Student: The target is an Ecp2 effector protein domain-containing protein from Xylariales: MKAVSLLAFVSPILAVAVRRESVGGPIPDDDIKVLCGAPPNFPDSDYPALDYSYPIGLLLDGGSRKLHVDAGPANCKQAACNSGGGAGVFVCNDQHNGVDLLLTDIAWFAQRVYDKCKHRLADGTDHVQKGQAFNPDNWNVILTDVGSTCTAST

The starting antibody Fv, numbered sequentially along each chain, is: VH: QVQLVQSGAEVKKPGASVKVSCKASGYTFTKYSMHWVRQAPGQGLEWMGYIFPPPGYTNYHQNFKDRVTMTRDTSISTAYMELSRLRSDDTAVYYCARTNSPDARNRAMGPWGQGTTVTVSS VL: DIVMSQSPSSLSASVGDRVTITCKSSQSLSDDDGDDNYLAWYQQKPGKSPKLLIYWASTRASGVPDRFSGSGSGTDFTLTISSLQPEDFATYYCQQVNIGFTFGQGTKLEIK

Tutor: Every structure and binding outcome we discuss is a computational prediction rather than a measurement.

Student: Is light Tyr38Gln predicted to harm or help the complex?

Tutor: To harm it greatly, so the starting design stays. The tyrosine rests against target Gly63 and Ser64 and hydrogen-bonds to the Gly63 backbone. Glutamine only grazes these residues, suggesting that this target loop needs the ring's reach and flat surface.

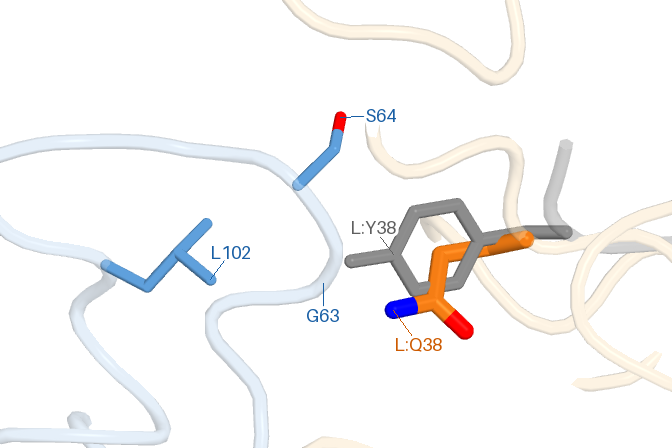
Light Tyr38Gln, with the old side chain in gray, the new one in orange, and target Gly63, Ser64 and Leu102 in blue. These views use one predicted model apiece and draw its polar contacts as dashes; the description keeps to bonds found in a majority of the models.

Student: What is the expected binding consequence of heavy Pro55Val?

Tutor: Improvement, making this the best design so far. Valine keeps proline's backbone hydrogen bond to target Ser53 and its packing against Ser53 and Tyr114, though not Ile56. Heavy Pro54 gains a backbone hydrogen bond to target Tyr114, and heavy Asn59 settles against target Asp61. A freer backbone may help the loop fit, outweighing the loss of heavy Arg107's salt bridge to target Asp61 and light Tyr38's bond to target Gly63.

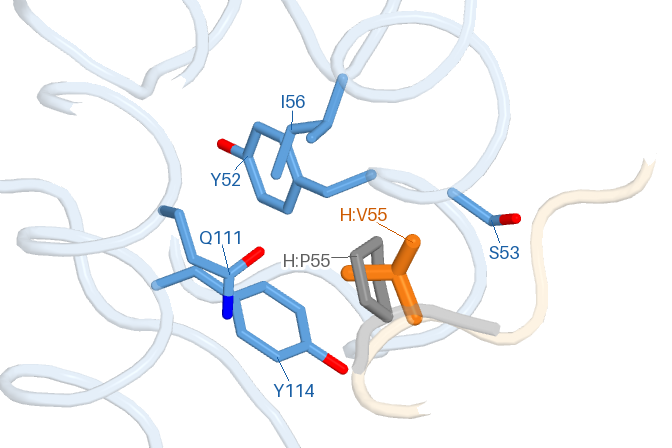
Heavy Pro55Val beside target Ser53, Ile56 and Tyr114.

Student: Does light Asn98Leu weaken the modelled interaction?

Tutor: Yes, severely. Asparagine hydrogen-bonds to the backbone and side chain of target Ser64, which leucine's side chain cannot do. That is a plausible cause, but the variant has no reliable predicted placement to inspect.

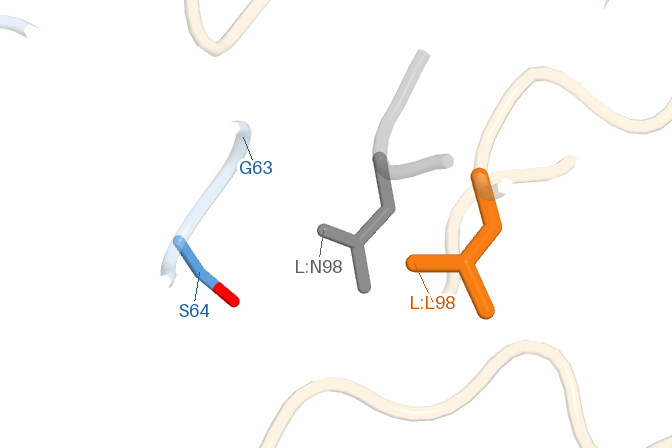
Light Asn98Leu near target Gly63 and Ser64.

Student: Is heavy Tyr57Ser expected to be harmful or helpful?

Tutor: Very harmful. Tyrosine lies across target Ser53, Tyr54, Gly57 and Asp61, hydrogen-bonding to Asp61 and, through a backbone contact, to Ser53. Serine retains only the packing against Ser53, and the contacts that heavy Pro54 and Asn59 recently gained disappear. Heavy Val55 now meets target Ile56 and heavy Arg107 recovers its salt bridge, but these apparently cannot replace a ring covering the helix.

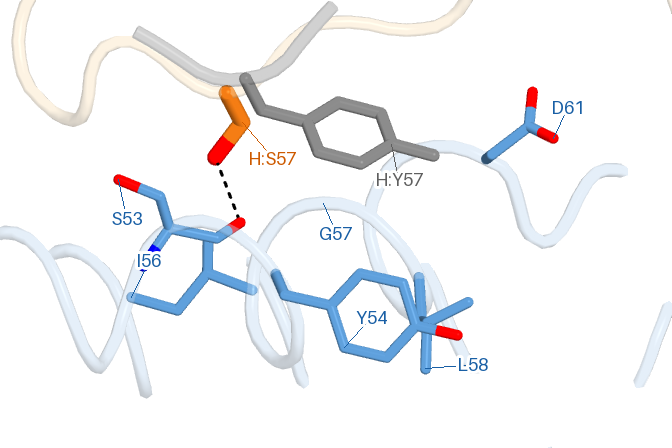
Heavy Tyr57Ser with target Ser53, Tyr54, Gly57 and Asp61.

Student: What verdict describes the predicted effect of light Ile99Tyr on binding?

Tutor: Decline. Neither residue makes lasting contact with the target. Heavy Asp103 loses its packing against target Gly25, but the contacts offer no clear explanation.

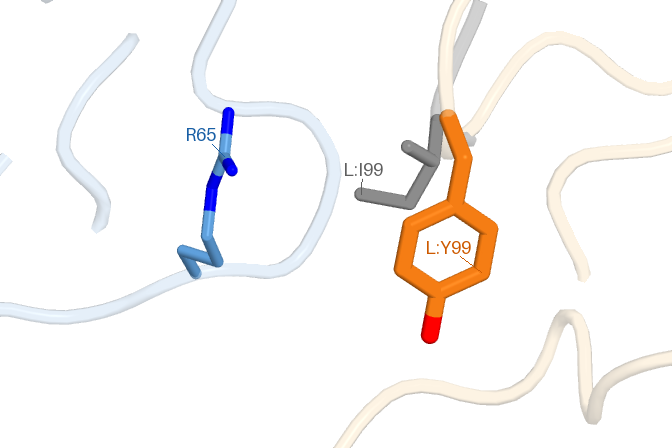
Light Ile99Tyr shown with target Arg65.

Student: Does heavy Tyr57Leu weaken the computed interaction?

Tutor: Yes, by a wide margin, and the binder's position becomes uncertain. Leucine has neither the flat ring nor a group that can hydrogen-bond to target Asp61, so hydrophobic bulk alone seems insufficient. The best design so far still carries only heavy Pro55Val.

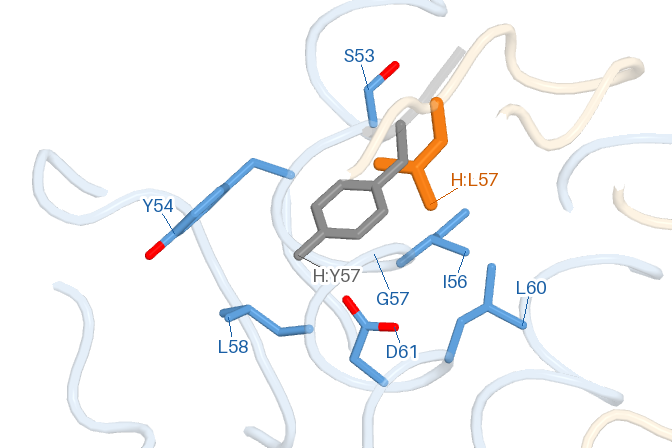
Heavy Tyr57Leu alongside target Tyr54, Gly57 and Asp61.

Student: Is the pair heavy Arg105Ser/light Asp31Gln harmful or helpful in the predictions?

Tutor: Helpful, and both substitutions are carried forward. Arginine leans on target Leu102 and forms a salt bridge with target Asp105, whereas serine just brushes target Thr104. On the light chain, Asp31 hardly reaches target Ser64, but the longer glutamine packs against it and hydrogen-bonds to it.

Light Tyr38 also regains its bond to target Gly63, and the salt bridge with target Lys66 passes from light Asp33 to light Asp35. Heavy Asp103 leaves target Gly25 and sits near the like-charged target Asp105. A better fit around target Ser64 may outweigh the costs, but neither substitution is tried alone, so neither can take the credit.

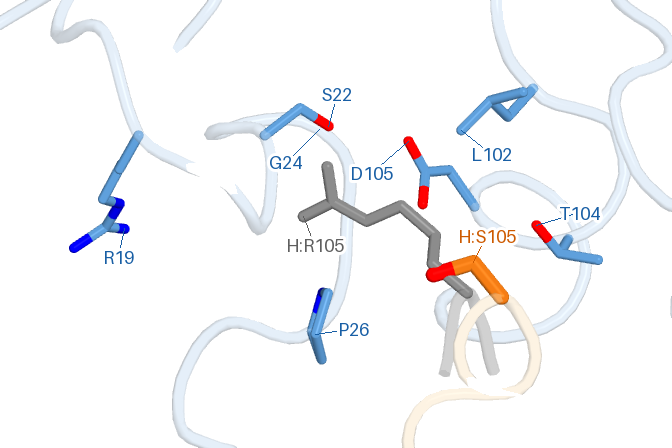
Heavy Arg105Ser among target Pro26, Leu102, Thr104 and Asp105.

Student: Give me a verdict on the predicted binding consequence of heavy Asn59Tyr/light Trp56Glu.

Tutor: Decline, and a steep one. Beforehand, heavy Asn59 touches and hydrogen-bonds to target Asp61, while light Trp56 lies against target Arg20. The variant yields no trustworthy arrangement of the complex. Crowding by tyrosine, loss of the tryptophan's surface, or both could be responsible.

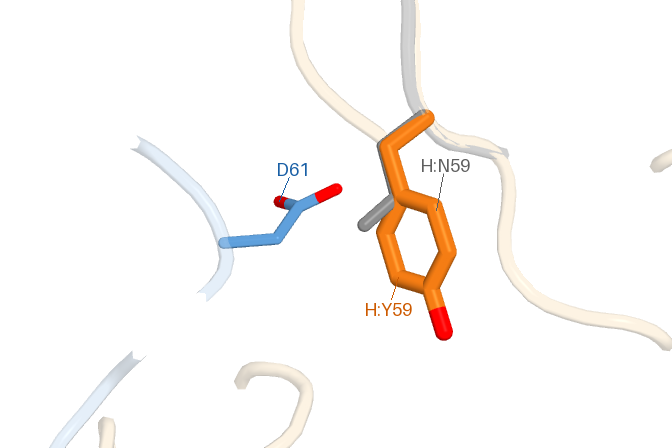
Heavy Asn59Tyr near target Asp61, with the variant overlaid on the earlier design's pose.

Student: Is heavy Val55Ile expected to weaken the interaction?

Tutor: No, the predicted interaction tightens, and this becomes the best design so far. Isoleucine preserves valine's contacts with target Ser53 and Tyr114 and also reaches target Ile56. Its extra carbon probably fills this hydrophobic patch better without proline's backbone constraint, although heavy Tyr50 stops packing against target Asp61.

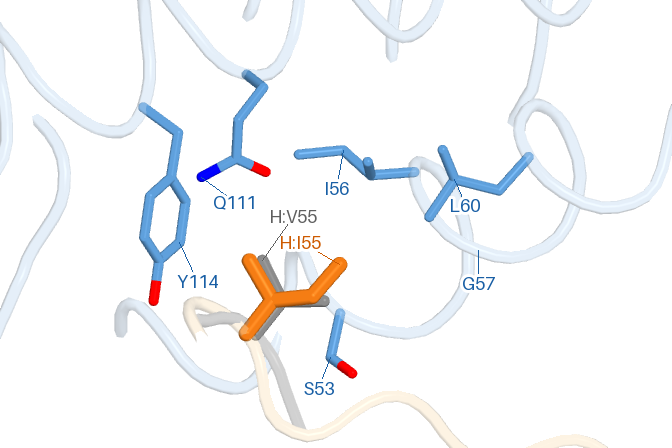
Heavy Val55Ile beside target Ser53, Ile56 and Tyr114.

Student: Does light Asp35Leu harm or help the modelled complex?

Tutor: Neither; it is roughly neutral and is not kept. The salt bridge to target Lys66 goes, and leucine merely skims target Val18. The binder shifts, with light Gln31 trading its packing against target Ser64 for contact with target Leu102 and a hydrogen bond to Lys66, which may compensate.

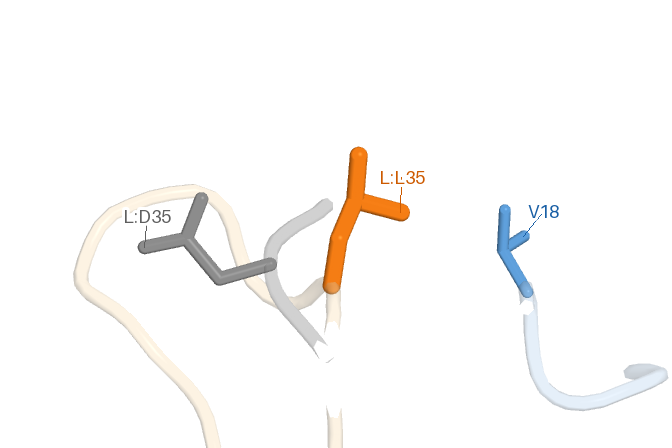
Light Asp35Leu near target Val18, with the old binder overlaid on the new pose.

Student: What does light Tyr38Asn mean for predicted binding?

Tutor: Decline. Asparagine hydrogen-bonds to target Ser64 but gives up the ring's packing and the bond to target Gly63. Heavy Arg107 and light Asn98 also lose their bonds to the backbones of target Leu60 and Ser64, respectively, and heavy Asn59 no longer presses against target Asp61. As with glutamine, an amide seems a poor substitute for the ring.

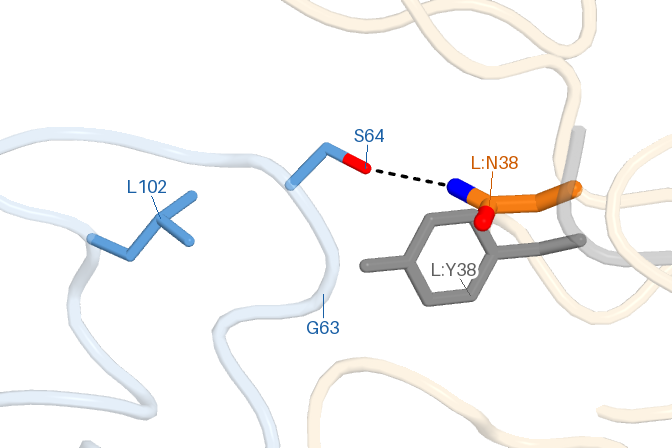
Light Tyr38Asn with target Gly63, Ser64 and Leu102.

Student: Does light Asp35Gln weaken the interaction?

Tutor: No, the predicted interaction is essentially unaffected, and aspartate stays. Glutamine loses the bridge to target Lys66 and finds no stable partner. Elsewhere, heavy Tyr50, light Gln31 and light Trp56 gain packing against target Asp61, Leu102 and Arg19, respectively. Together with the leucine variant, this suggests the bridge is dispensable.

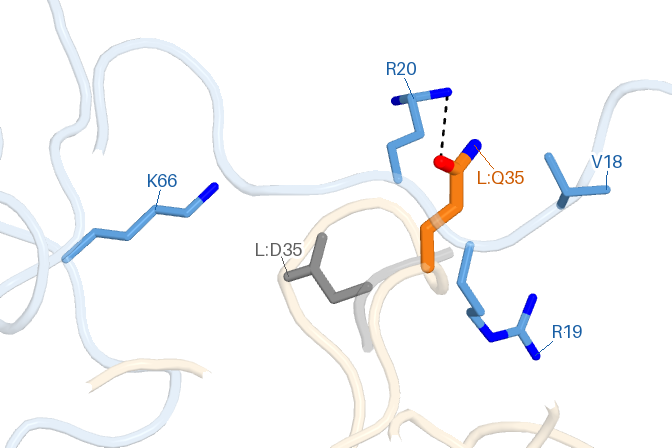
Light Asp35Gln with target Val18, Arg19, Arg20 and Lys66.

Student: Is heavy Tyr57Gln computed to be harmful or helpful?

Tutor: Strongly harmful, with no dependable placement of the binder. In the best design so far, tyrosine covers target Tyr54, Gly57 and Asp61 and hydrogen-bonds to Asp61. Glutamine can form hydrogen bonds, but probably cannot cover the shallow surface that a glycine leaves on a helix.

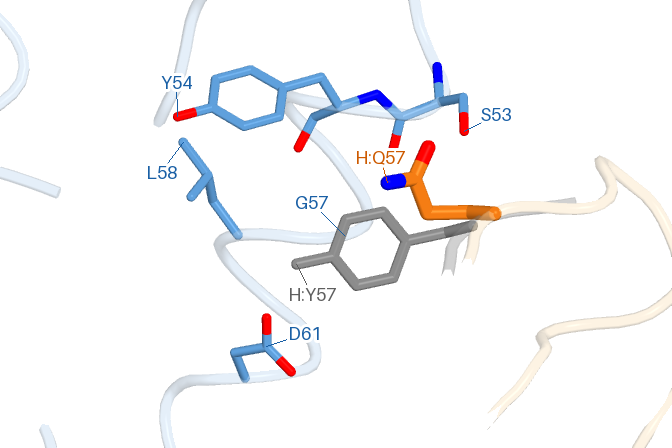
Heavy Tyr57Gln near target Tyr54, Gly57 and Asp61, with the variant overlaid on the earlier design's pose.

Student: How would you sum up the expected binding effect of light Asn98His?

Tutor: A decline, so asparagine stays. Histidine still hydrogen-bonds to the side chain of target Ser64 but misses its backbone, and light Tyr38 loses its bond to target Gly63. Retaining some polar contact may be why the setback is milder than with leucine.

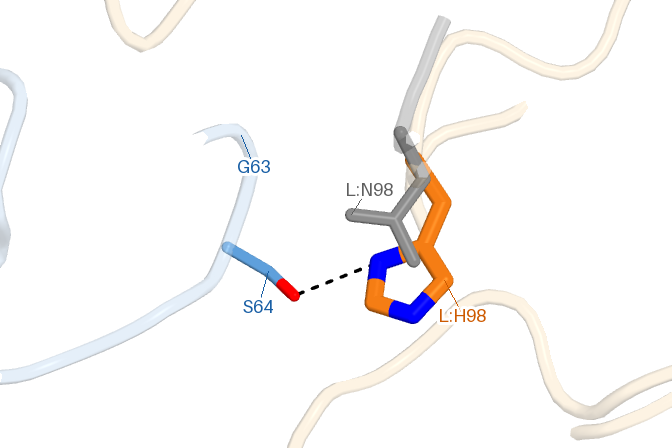
Light Asn98His beside target Gly63 and Ser64.

Student: Which design ranks highest overall?

Tutor: The one carrying heavy Pro55Ile/heavy Arg105Ser/light Asp31Gln. It ranks far above the start, and its interface is predicted with confidence: VH: QVQLVQSGAEVKKPGASVKVSCKASGYTFTKYSMHWVRQAPGQGLEWMGYIFPPIGYTNYHQNFKDRVTMTRDTSISTAYMELSRLRSDDTAVYYCARTNSPDASNRAMGPWGQGTTVTVSS VL: DIVMSQSPSSLSASVGDRVTITCKSSQSLSQDDGDDNYLAWYQQKPGKSPKLLIYWASTRASGVPDRFSGSGSGTDFTLTISSLQPEDFATYYCQQVNIGFTFGQGTKLEIK

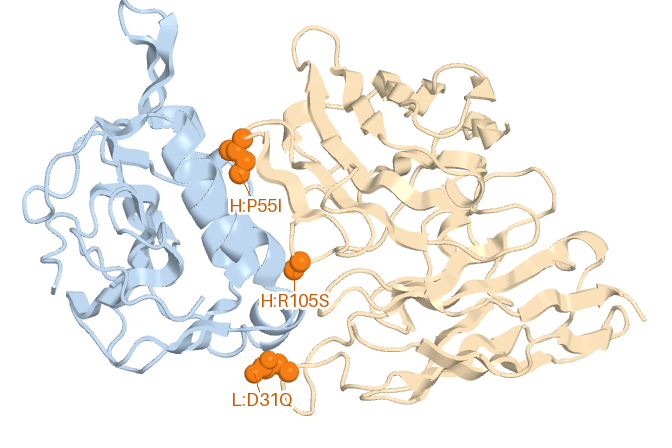
The whole final complex, with the target pale blue, the binder pale orange, and side chains that differ from the start as orange spheres.

Student: What does this target want from a binder?

Tutor: Along the target helix from Ser53 to Asp61, the predictions favor tyrosine at heavy 57, combining a flat ring with a hydrogen bond, and a branched hydrophobic residue at heavy 55, isoleucine over valine. Heavy Tyr50 and Asn59 also hydrogen-bond to target Asp61, though their individual importance is untested.

At the target's Gly63 and Ser64 loop, they favor tyrosine at light 38 and a compact amide, asparagine, at light 98. Light Gln31 and heavy Ser105 are favored as a pair, while light 35 tolerates losing its charge.

They argue against exchanging heavy Tyr57 or light Tyr38 for smaller, nonaromatic residues, placing leucine or histidine at light 98 or tyrosine at light 99, and combining heavy Asn59Tyr with light Trp56Glu. Overall, the predictions favor close packing and well-placed hydrogen bonds over preserving any particular salt bridge.